Interviewer: What is the target, and where does the binder sit?

Designer: It is ParE, a plasmid stabilization system protein from Algoriphagus. The site is mostly helical, with a little strand and loop, and mixes hydrophobic patches with charged side chains. The binder is a nanobody. All structures and binding outcomes here are predicted from computed models, not measured.

Interviewer: The target sequence is: MRIHFTEEAWNSLDKTTDFYLFELDIPAFIVDKIIRELLKKVQLLVENPYLGQKEPFLSHLGKNHRRIFYMNIKIIYRIEEDELYITDFFDSRQNPSKMKS

The starting nanobody, numbered sequentially rather than by an antibody scheme, is: QVQLVETGGGLVQAGGSLRLSCAASGNISSIYLMGWFRQAPGKQRELVAAIFKSGRPAYADSVKGRFTISRDNTKGSVYLQMNSLKPEDTAVYYCAARSITDTVELNTYWGRGTQVTVSS

The two are predicted to dock like this:
């Protein structure tokens, strides 16, 4: 199963990284560890694509969005034509209306 | 594999300007973040500025308003325009890149550094 990061997922990762590095002043090597753990969670989905639970906030879209967690971050994804689409790295402390699909 | 080469360092008087360049080569399409770190003698390496895949720049508080990071996507180059330089900006400046591979692995690459010396 191939993994695709949507442009929105890349943008959310950029925003989270910016926030950790420059707003929270988390040392770069710690932010690196956080990103590596997020990516390990994404790798688990390749072998276990239904591991995540359905995402209730996006259920109205009818595209079967699913989620898994790392720390305060939801990794939002969907499966389409046997391919995995990562759509958001959503910080759960934000308003759910900002979630990307 | 990404290789980074810095240029543009040197000696400059306080209040002056320098422009650092970082040329990236290799698999540059996998780079999602590039930036500049600096290390002064006896200090830890610190993040100065970053430019994200989206093109959005970010800066440490100590350089906001004086430094500008930019990217030339056609050349795979990243630049740091340093204005109103202070002796406190004296350091070795390192270009860094983070890539995420097709196998979803994070890699970090470093240049060899370029010396910036600001005299009073």
């Amino acid at each position: 199963m191939r993994i695709h990061f949507t442009e929105e997922a890349w943008n959310s990762l950029d925003k989270t990284t910016d926030f950790y590095l420059f707003e929270l002043d988390i040392p770069a090597f710690i932010v690196d560890k956080i990103i590596r753990e997020l990516l390990k969670k994404v790798q688990l989905l390749v072998e276990n694509p239904y591991l995540g639970q359905k995402e209730p906030f996006l259920s109205h879209l009818g595209k079967n969005h699913r989620r898994i967690f790392y720390m305060n971050i939801k990794i939002i994804y969907r499966i389409e034509e046997d391919e995995l689409y990562i759509t958001d790295f959503f910080d759960s402390r934000q308003n759910p209306s900002k979630m990307k699909s | 594999q990404v290789q980074l080469v810095e240029t543009g360092g040197g000696l400059v008087q306080a209040g002056g300007s320098l422009r650092l360049s970082c040329a990236a080569s290799g698999n540059i399409s996998s780079i999602y973040l590039m930036g500049w770190f600096r290390q002064a003698p006896g200090k830890q390496r610190e993040l100065v500025a970053a430019i994200f895949k989206s093109g959005r720049p970010a800066y440490a508080d100590s350089v906001k308003g004086r430094f500008t990071i930019s990217r030339d996507n056609t050349k795979g180059s990243v630049y740091l325009q340093m204005n109103s330089l202070k002796p406190e900006d004296t350091a070795v400046y390192y270009c860094a890149a983070r890539s995420i591979t097709d196998t979803v692995e994070l890699n970090t690459y470093w240049g060899r550094g370029t010396q910036v010396t600001v005299s009073s």

What touches what at the outset?

Designer: In CDR1, Y32 rests against target W10. In CDR2, F52 covers target D14, T17 and D18, with S54 and R56 making polar contacts alongside, while A50 and A58 meet target F22. CDR3 reaches from target A28 to Q43 and across to F5 and W10. Each round is compared with the baseline, the best design so far, and changes always refer to the nanobody.

Interviewer: What does R56N/A58V do?

Designer: It is predicted to destabilize the complex. R56 forms a salt bridge with target D18, which neutral asparagine cannot do, and valine adds bulk where A58 meets target F22. The variant has no reliable docked position, so these explanations are inferences from the old contacts.

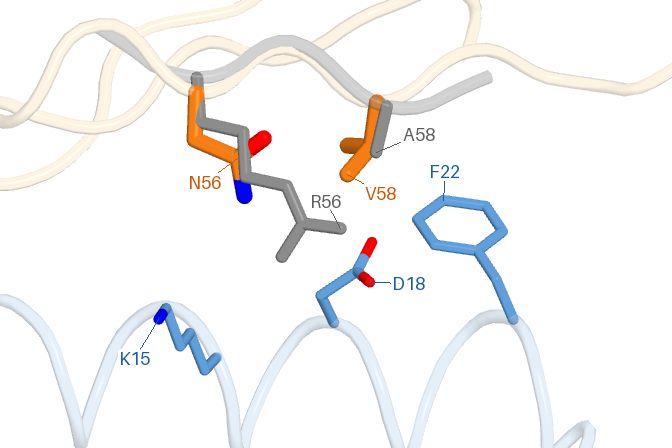
R56N/A58V beside target K15, D18 and F22, with old side chains in gray, new ones in orange and target residues in blue. Throughout, dashed lines are the polar contacts of just the one model drawn; a bond that most other predictions lack is treated as absent in the text.

Interviewer: And S54G/R98A?

Designer: This pair is also predicted to destabilize the complex. S54 hydrogen-bonds to target D14 through both side chain and backbone. R98 pairs with target D32 and bonds to the backbone of target A28. The new contacts are uncertain, but removing both polar side chains plausibly explains the loss.

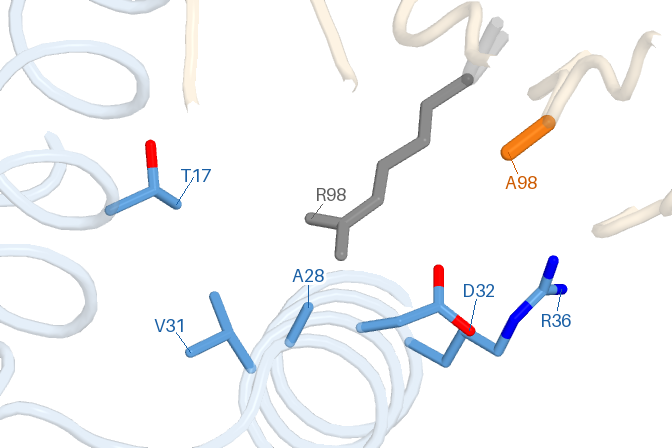
R98A near target A28, D32 and R36.

Interviewer: What about V104W/L106F in CDR3?

Designer: The prediction is strong destabilization. V104 sits among target F5, L39 and V42, and L106 lies along target D32, I35 and R36. Aromatic rings keep the hydrophobic character but need more room. They may crowd the helix, though there is no dependable pose to check.

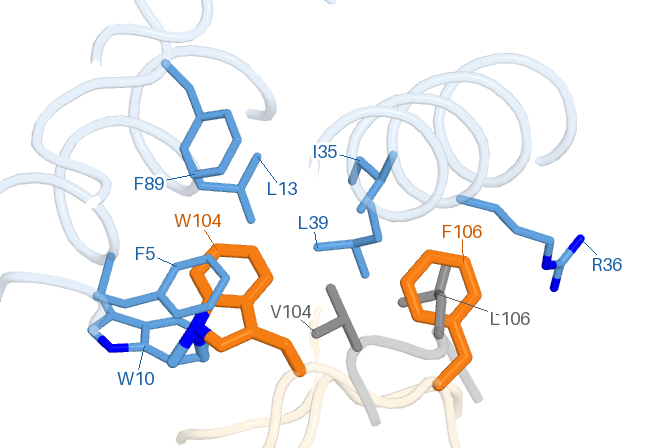
V104W/L106F among target F5, I35, R36 and L39.

Interviewer: How does A58I/R98H fare?

Designer: It is predicted to destabilize the complex greatly. Histidine is shorter than arginine and mostly neutral, so the salt bridge to target D32 probably goes. Isoleucine also puts a branched chain beside target F22. The variant's placement is unresolved, and either change could be responsible.

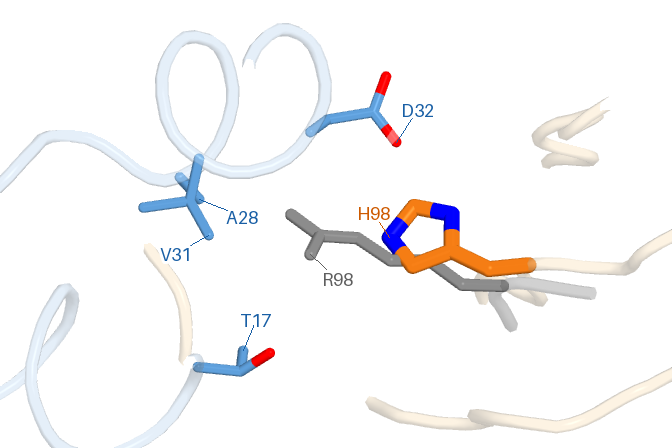
R98H with target A28, V31 and D32.

Interviewer: What happens with R98I/I100M?

Designer: The complex is predicted to be destabilized. Isoleucine at 98 offers target D32 no polar partner, and methionine at 100 brings a more flexible chain to the contact with target W10 and L39. Both are possible costs, but the model cannot place this variant with confidence.

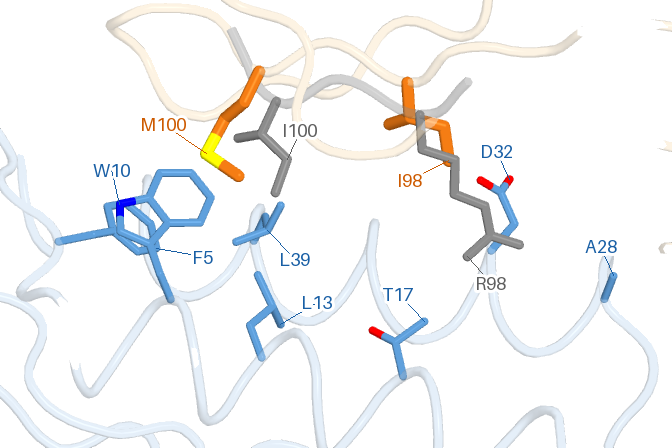
R98I/I100M near target W10, A28, D32 and L39.

Interviewer: And R56K/L106H?

Designer: Predicted stability is essentially unchanged, so the starting design remains the baseline. The nanobody sits differently, however. Where R56 pairs with target D18, K56 pairs with target D25, touches target L21 and F22, and bonds to the backbone of that leucine. H106 has no persistent contact to replace those of L106. Similar outcomes can hide different interfaces, so this does not show that histidine fits the original pose.

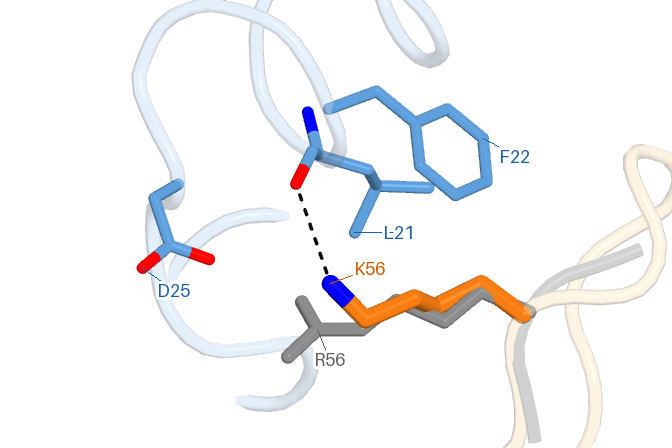
R56K with target L21, F22 and D25, the old binder laid onto the new pose.

Interviewer: What does S54I/R56Q give?

Designer: A large predicted destabilization. Isoleucine lacks the hydroxyl that S54 offers target D14, and glutamine lacks the charge that R56 offers target D18. Weakening two neighboring polar contacts at once may be the trouble, although no trustworthy pose emerges.

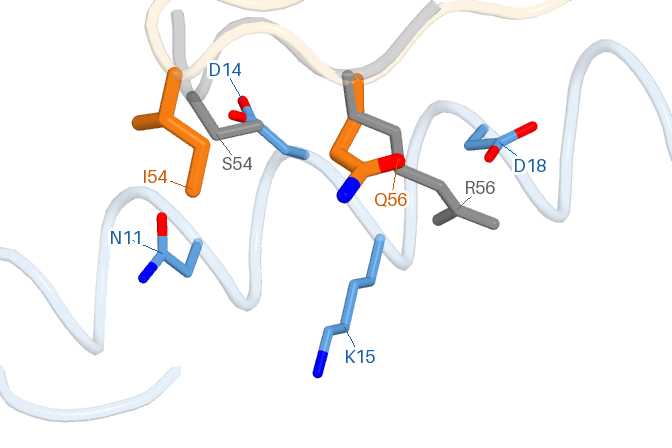
S54I/R56Q near target N11, D14, K15 and D18, the variant laid onto the earlier design's pose.

Interviewer: How about F52D/T108S?

Designer: It is predicted to destabilize the complex severely. The F52 ring lies across target D14, T17 and D18, so aspartate would remove that cover and put a negative charge beside two others. T108 only grazes target D32 and R36. That makes F52D the likelier cause, but the changes are not separated and the new geometry is uncertain.

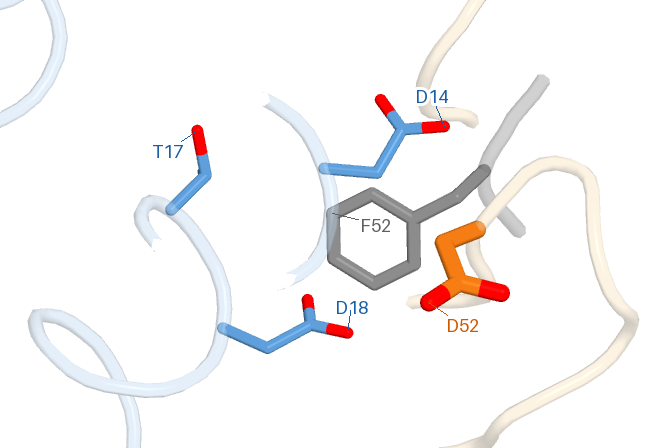
F52D against target D14, T17 and D18.

Interviewer: And Y59F/L106P?

Designer: The models predict a destabilized complex, without settling on its arrangement. Y59 hardly reaches target F22, whereas L106 lies against the helix carrying target I35. Proline would shorten that side chain and constrain the CDR3 backbone, which may disturb the loop's fit.

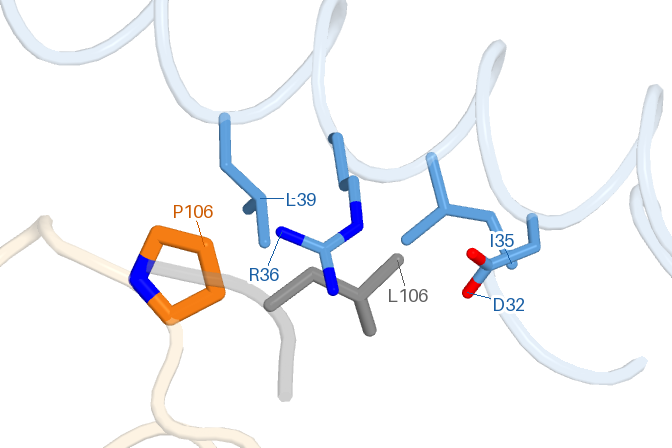
L106P beside target D32, I35, R36 and L39.

Interviewer: What happens with Y32W/K53I?

Designer: It is predicted to stabilize the complex greatly, and it becomes the baseline. Y32 rests only on target W10. W32 keeps that contact, extends to target L13 and T17, and hydrogen-bonds to target D14. An indole seems suited here, offering a broad nonpolar face and an NH donor. K53 brushes target W10 and D14, and I53 just the latter, so the contacts point toward W32 without isolating it. Elsewhere, V104 reaches target I3, while R98 settles against target D32 and loses its bond to target A28.

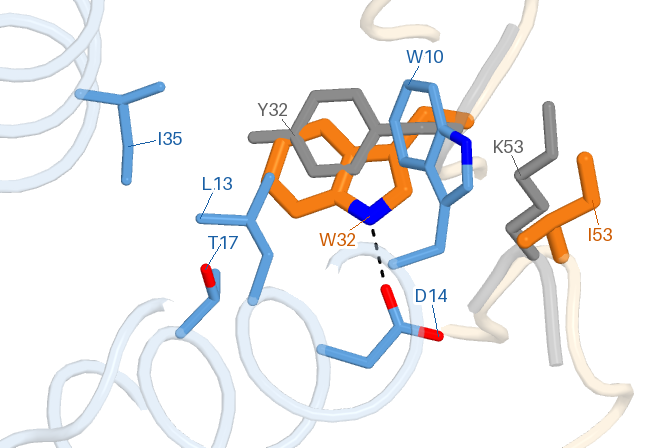
Y32W/K53I with target W10, L13, D14 and T17.

Interviewer: From that baseline, what does E105A/L106F do?

Designer: Strong destabilization is predicted. E105 only skims target L39 and Q43, while L106 is well seated along the helix. This is another losing pair containing L106F, which suggests a poor fit for the ring, though no reliable structure shows it.

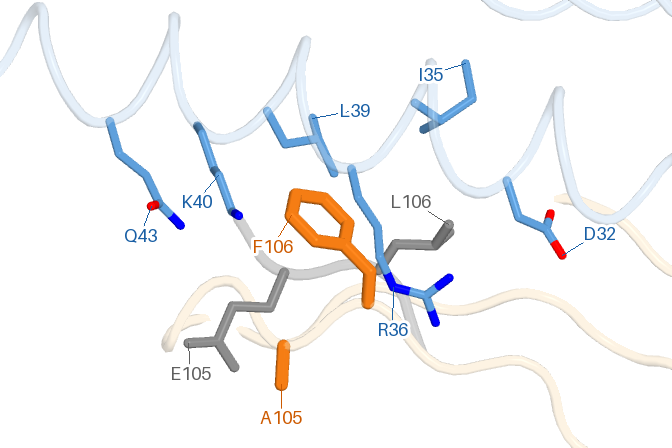
E105A/L106F near target I35, R36, L39 and Q43, the variant laid onto the earlier design's pose.

Interviewer: And S54A/A58G?

Designer: This pair is predicted to stabilize the complex, and both changes carry forward. By now S54 only brushes target N11 and D14, as does A54. G58 gives up alanine's packing against target F22 and merely grazes it and target D18. Meanwhile W32 gains contact with target I35, and R56 loses its salt bridge to target D18. Smaller residues might let the nanobody settle differently, but the contacts do not clearly explain the gain.

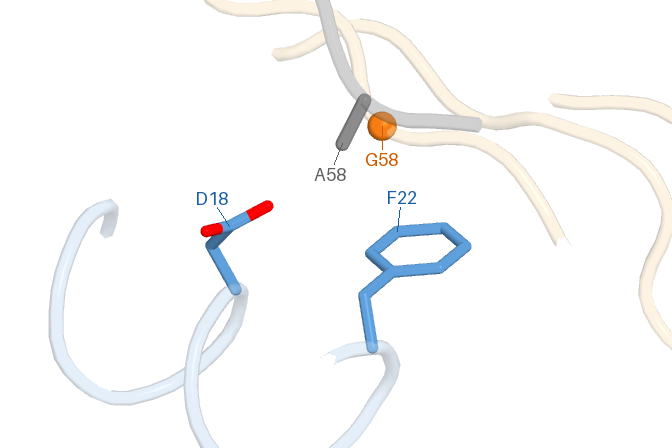
A58G beside target D18 and F22.

Interviewer: How does F52V/L106Y fare?

Designer: It is predicted to destabilize the complex sharply. Valine would cover less of target D14, T17 and D18 than F52 does, and tyrosine puts a bulky ring beside target I35 and R36. With the pose unresolved, neither explanation can be confirmed.

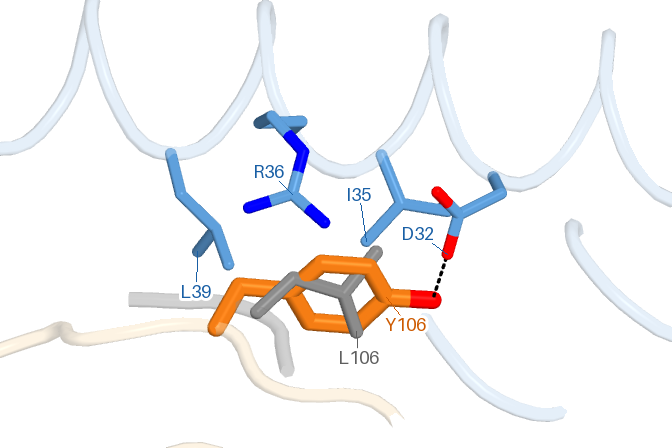
L106Y with target D32, I35, R36 and L39.

Interviewer: What about G58F/L106Y?

Designer: Again the prediction is a large destabilization, with no convincing placement. Besides replacing the leucine along the helix, this puts a ring where glycine lies close to target D18 and F22. Crowding is plausible at either position.

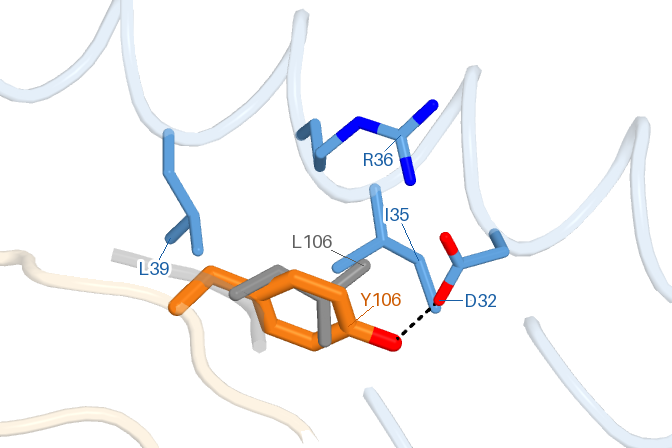
L106Y alongside target D32, I35, R36 and L39.

Interviewer: And G58F/T103S?

Designer: That too is predicted to destabilize the complex greatly. T103 bonds to target Q43 through its backbone, which serine could also do, so suspicion falls on G58F. The new contacts are unknown, but every pair with a residue larger than alanine at 58 has lost, consistent with limited room near target F22.

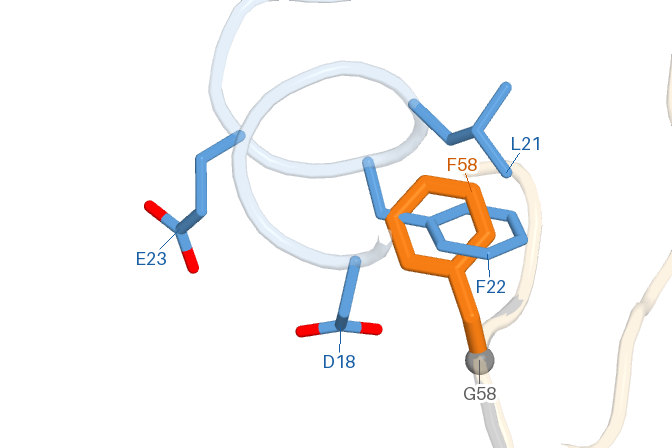
G58F near target D18, L21 and F22, the variant laid onto the earlier design's pose.

Interviewer: What does R98W/V104A do?

Designer: It is predicted to stabilize the complex and becomes the baseline. W98 replaces arginine's salt bridge and packing at target D32 with a hydrogen bond. A104 lets go of target I3 and F5 but keeps target L39 and V42, along with its backbone bond to target Q43. Nearby, L106 trades target D32 for L39 and gains a backbone bond to target R36. T108 gains a bond to target D32, while T103 loses its bond to target Q43. The benefit may come from CDR3 reseating as a whole, and neither change can take the credit alone.

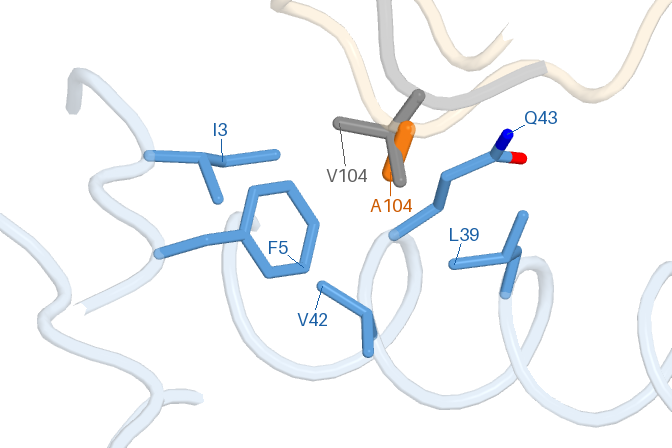
V104A among target I3, F5, L39, V42 and Q43.

Interviewer: How about W98H/A104F?

Designer: The complex is predicted to be destabilized. H98 still bonds to target D32, and F104 adds packing against target I3, F5 and Q43. Some earlier contacts return, including the R56 salt bridge and the T103 backbone bond. However, L106 loses target L39, and T108 loses its bonds to target D32 and R36. That stretch of the loop may matter more than the added contacts.

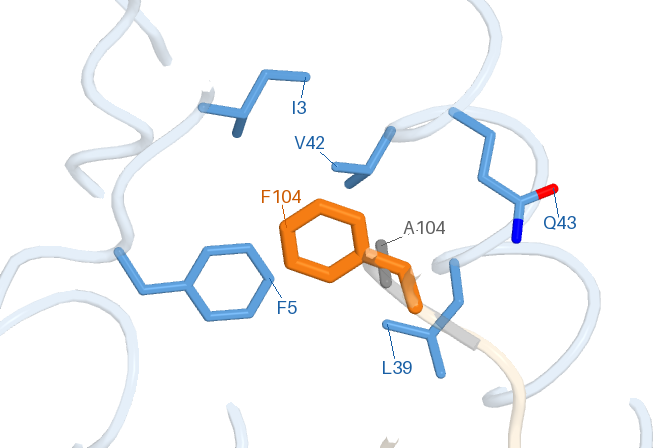
A104F with target I3, F5, L39, V42 and Q43.

Interviewer: And W32F/T101S?

Designer: It is predicted to destabilize the complex. F32 still touches target W10 and L13, but loses tryptophan's reach to target T17 and I35 and its bond to target D14. Both T101 and S101 only graze target F5, so the smaller ring, which lacks a donor, is the likelier cause. R56 regains its bridge to target D18 and escapes target K15, while L106 loses target L39.

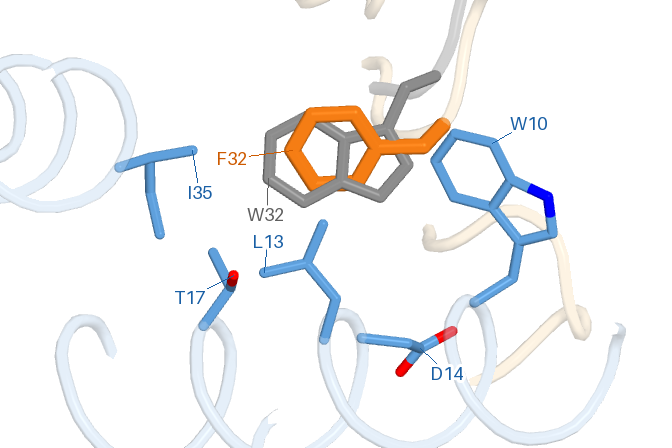
W32F beside target W10, L13, D14, T17 and I35.

Interviewer: Which design comes out best overall?

Designer: The one carrying Y32W/K53I/S54A/A58G/R98W/V104A. Together these changes are predicted to stabilize the complex greatly relative to the start, and the interface is modelled with confidence.

Its sequence is: QVQLVETGGGLVQAGGSLRLSCAASGNISSIWLMGWFRQAPGKQRELVAAIFIAGRPGYADSVKGRFTISRDNTKGSVYLQMNSLKPEDTAVYYCAAWSITDTAELNTYWGRGTQVTVSS

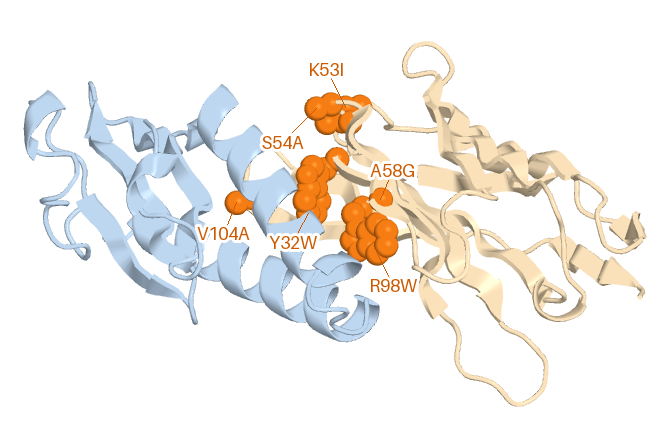
The whole final complex, with the target in pale blue, the binder in pale orange and side chains that differ from the start as orange spheres.

Interviewer: So what does this target want from a binder?

Designer: Since the changes come in pairs, preferences at single positions are inferences. The predictions favor tryptophan at 32, spanning target W10, L13, T17 and I35 while bonding to D14. They favor keeping the F52 ring over target D14, T17 and D18, and a very small residue at 58. Binder L47 and A50 also meet target F22, and F37 meets target A28, though those positions are never varied.

In CDR3, the favored combination is tryptophan at 98 donating a hydrogen bond to target D32, aliphatic I100 and L106 with a small A104 around target L39, and T108 bonding to target D32 and R36. Salt bridges appear negotiable: the best design has neither original one, and even tolerates binder R56 near target K15 and binder D61 near target D25.

The predictions argue against bulk at 58, aromatic rings at 104, phenylalanine, tyrosine or proline at 106, and a small or acidic residue at 52. Overall, they favor large rings where the target offers a broad surface or a hydrogen-bond partner, and compact side chains where the nanobody lies close to its helices.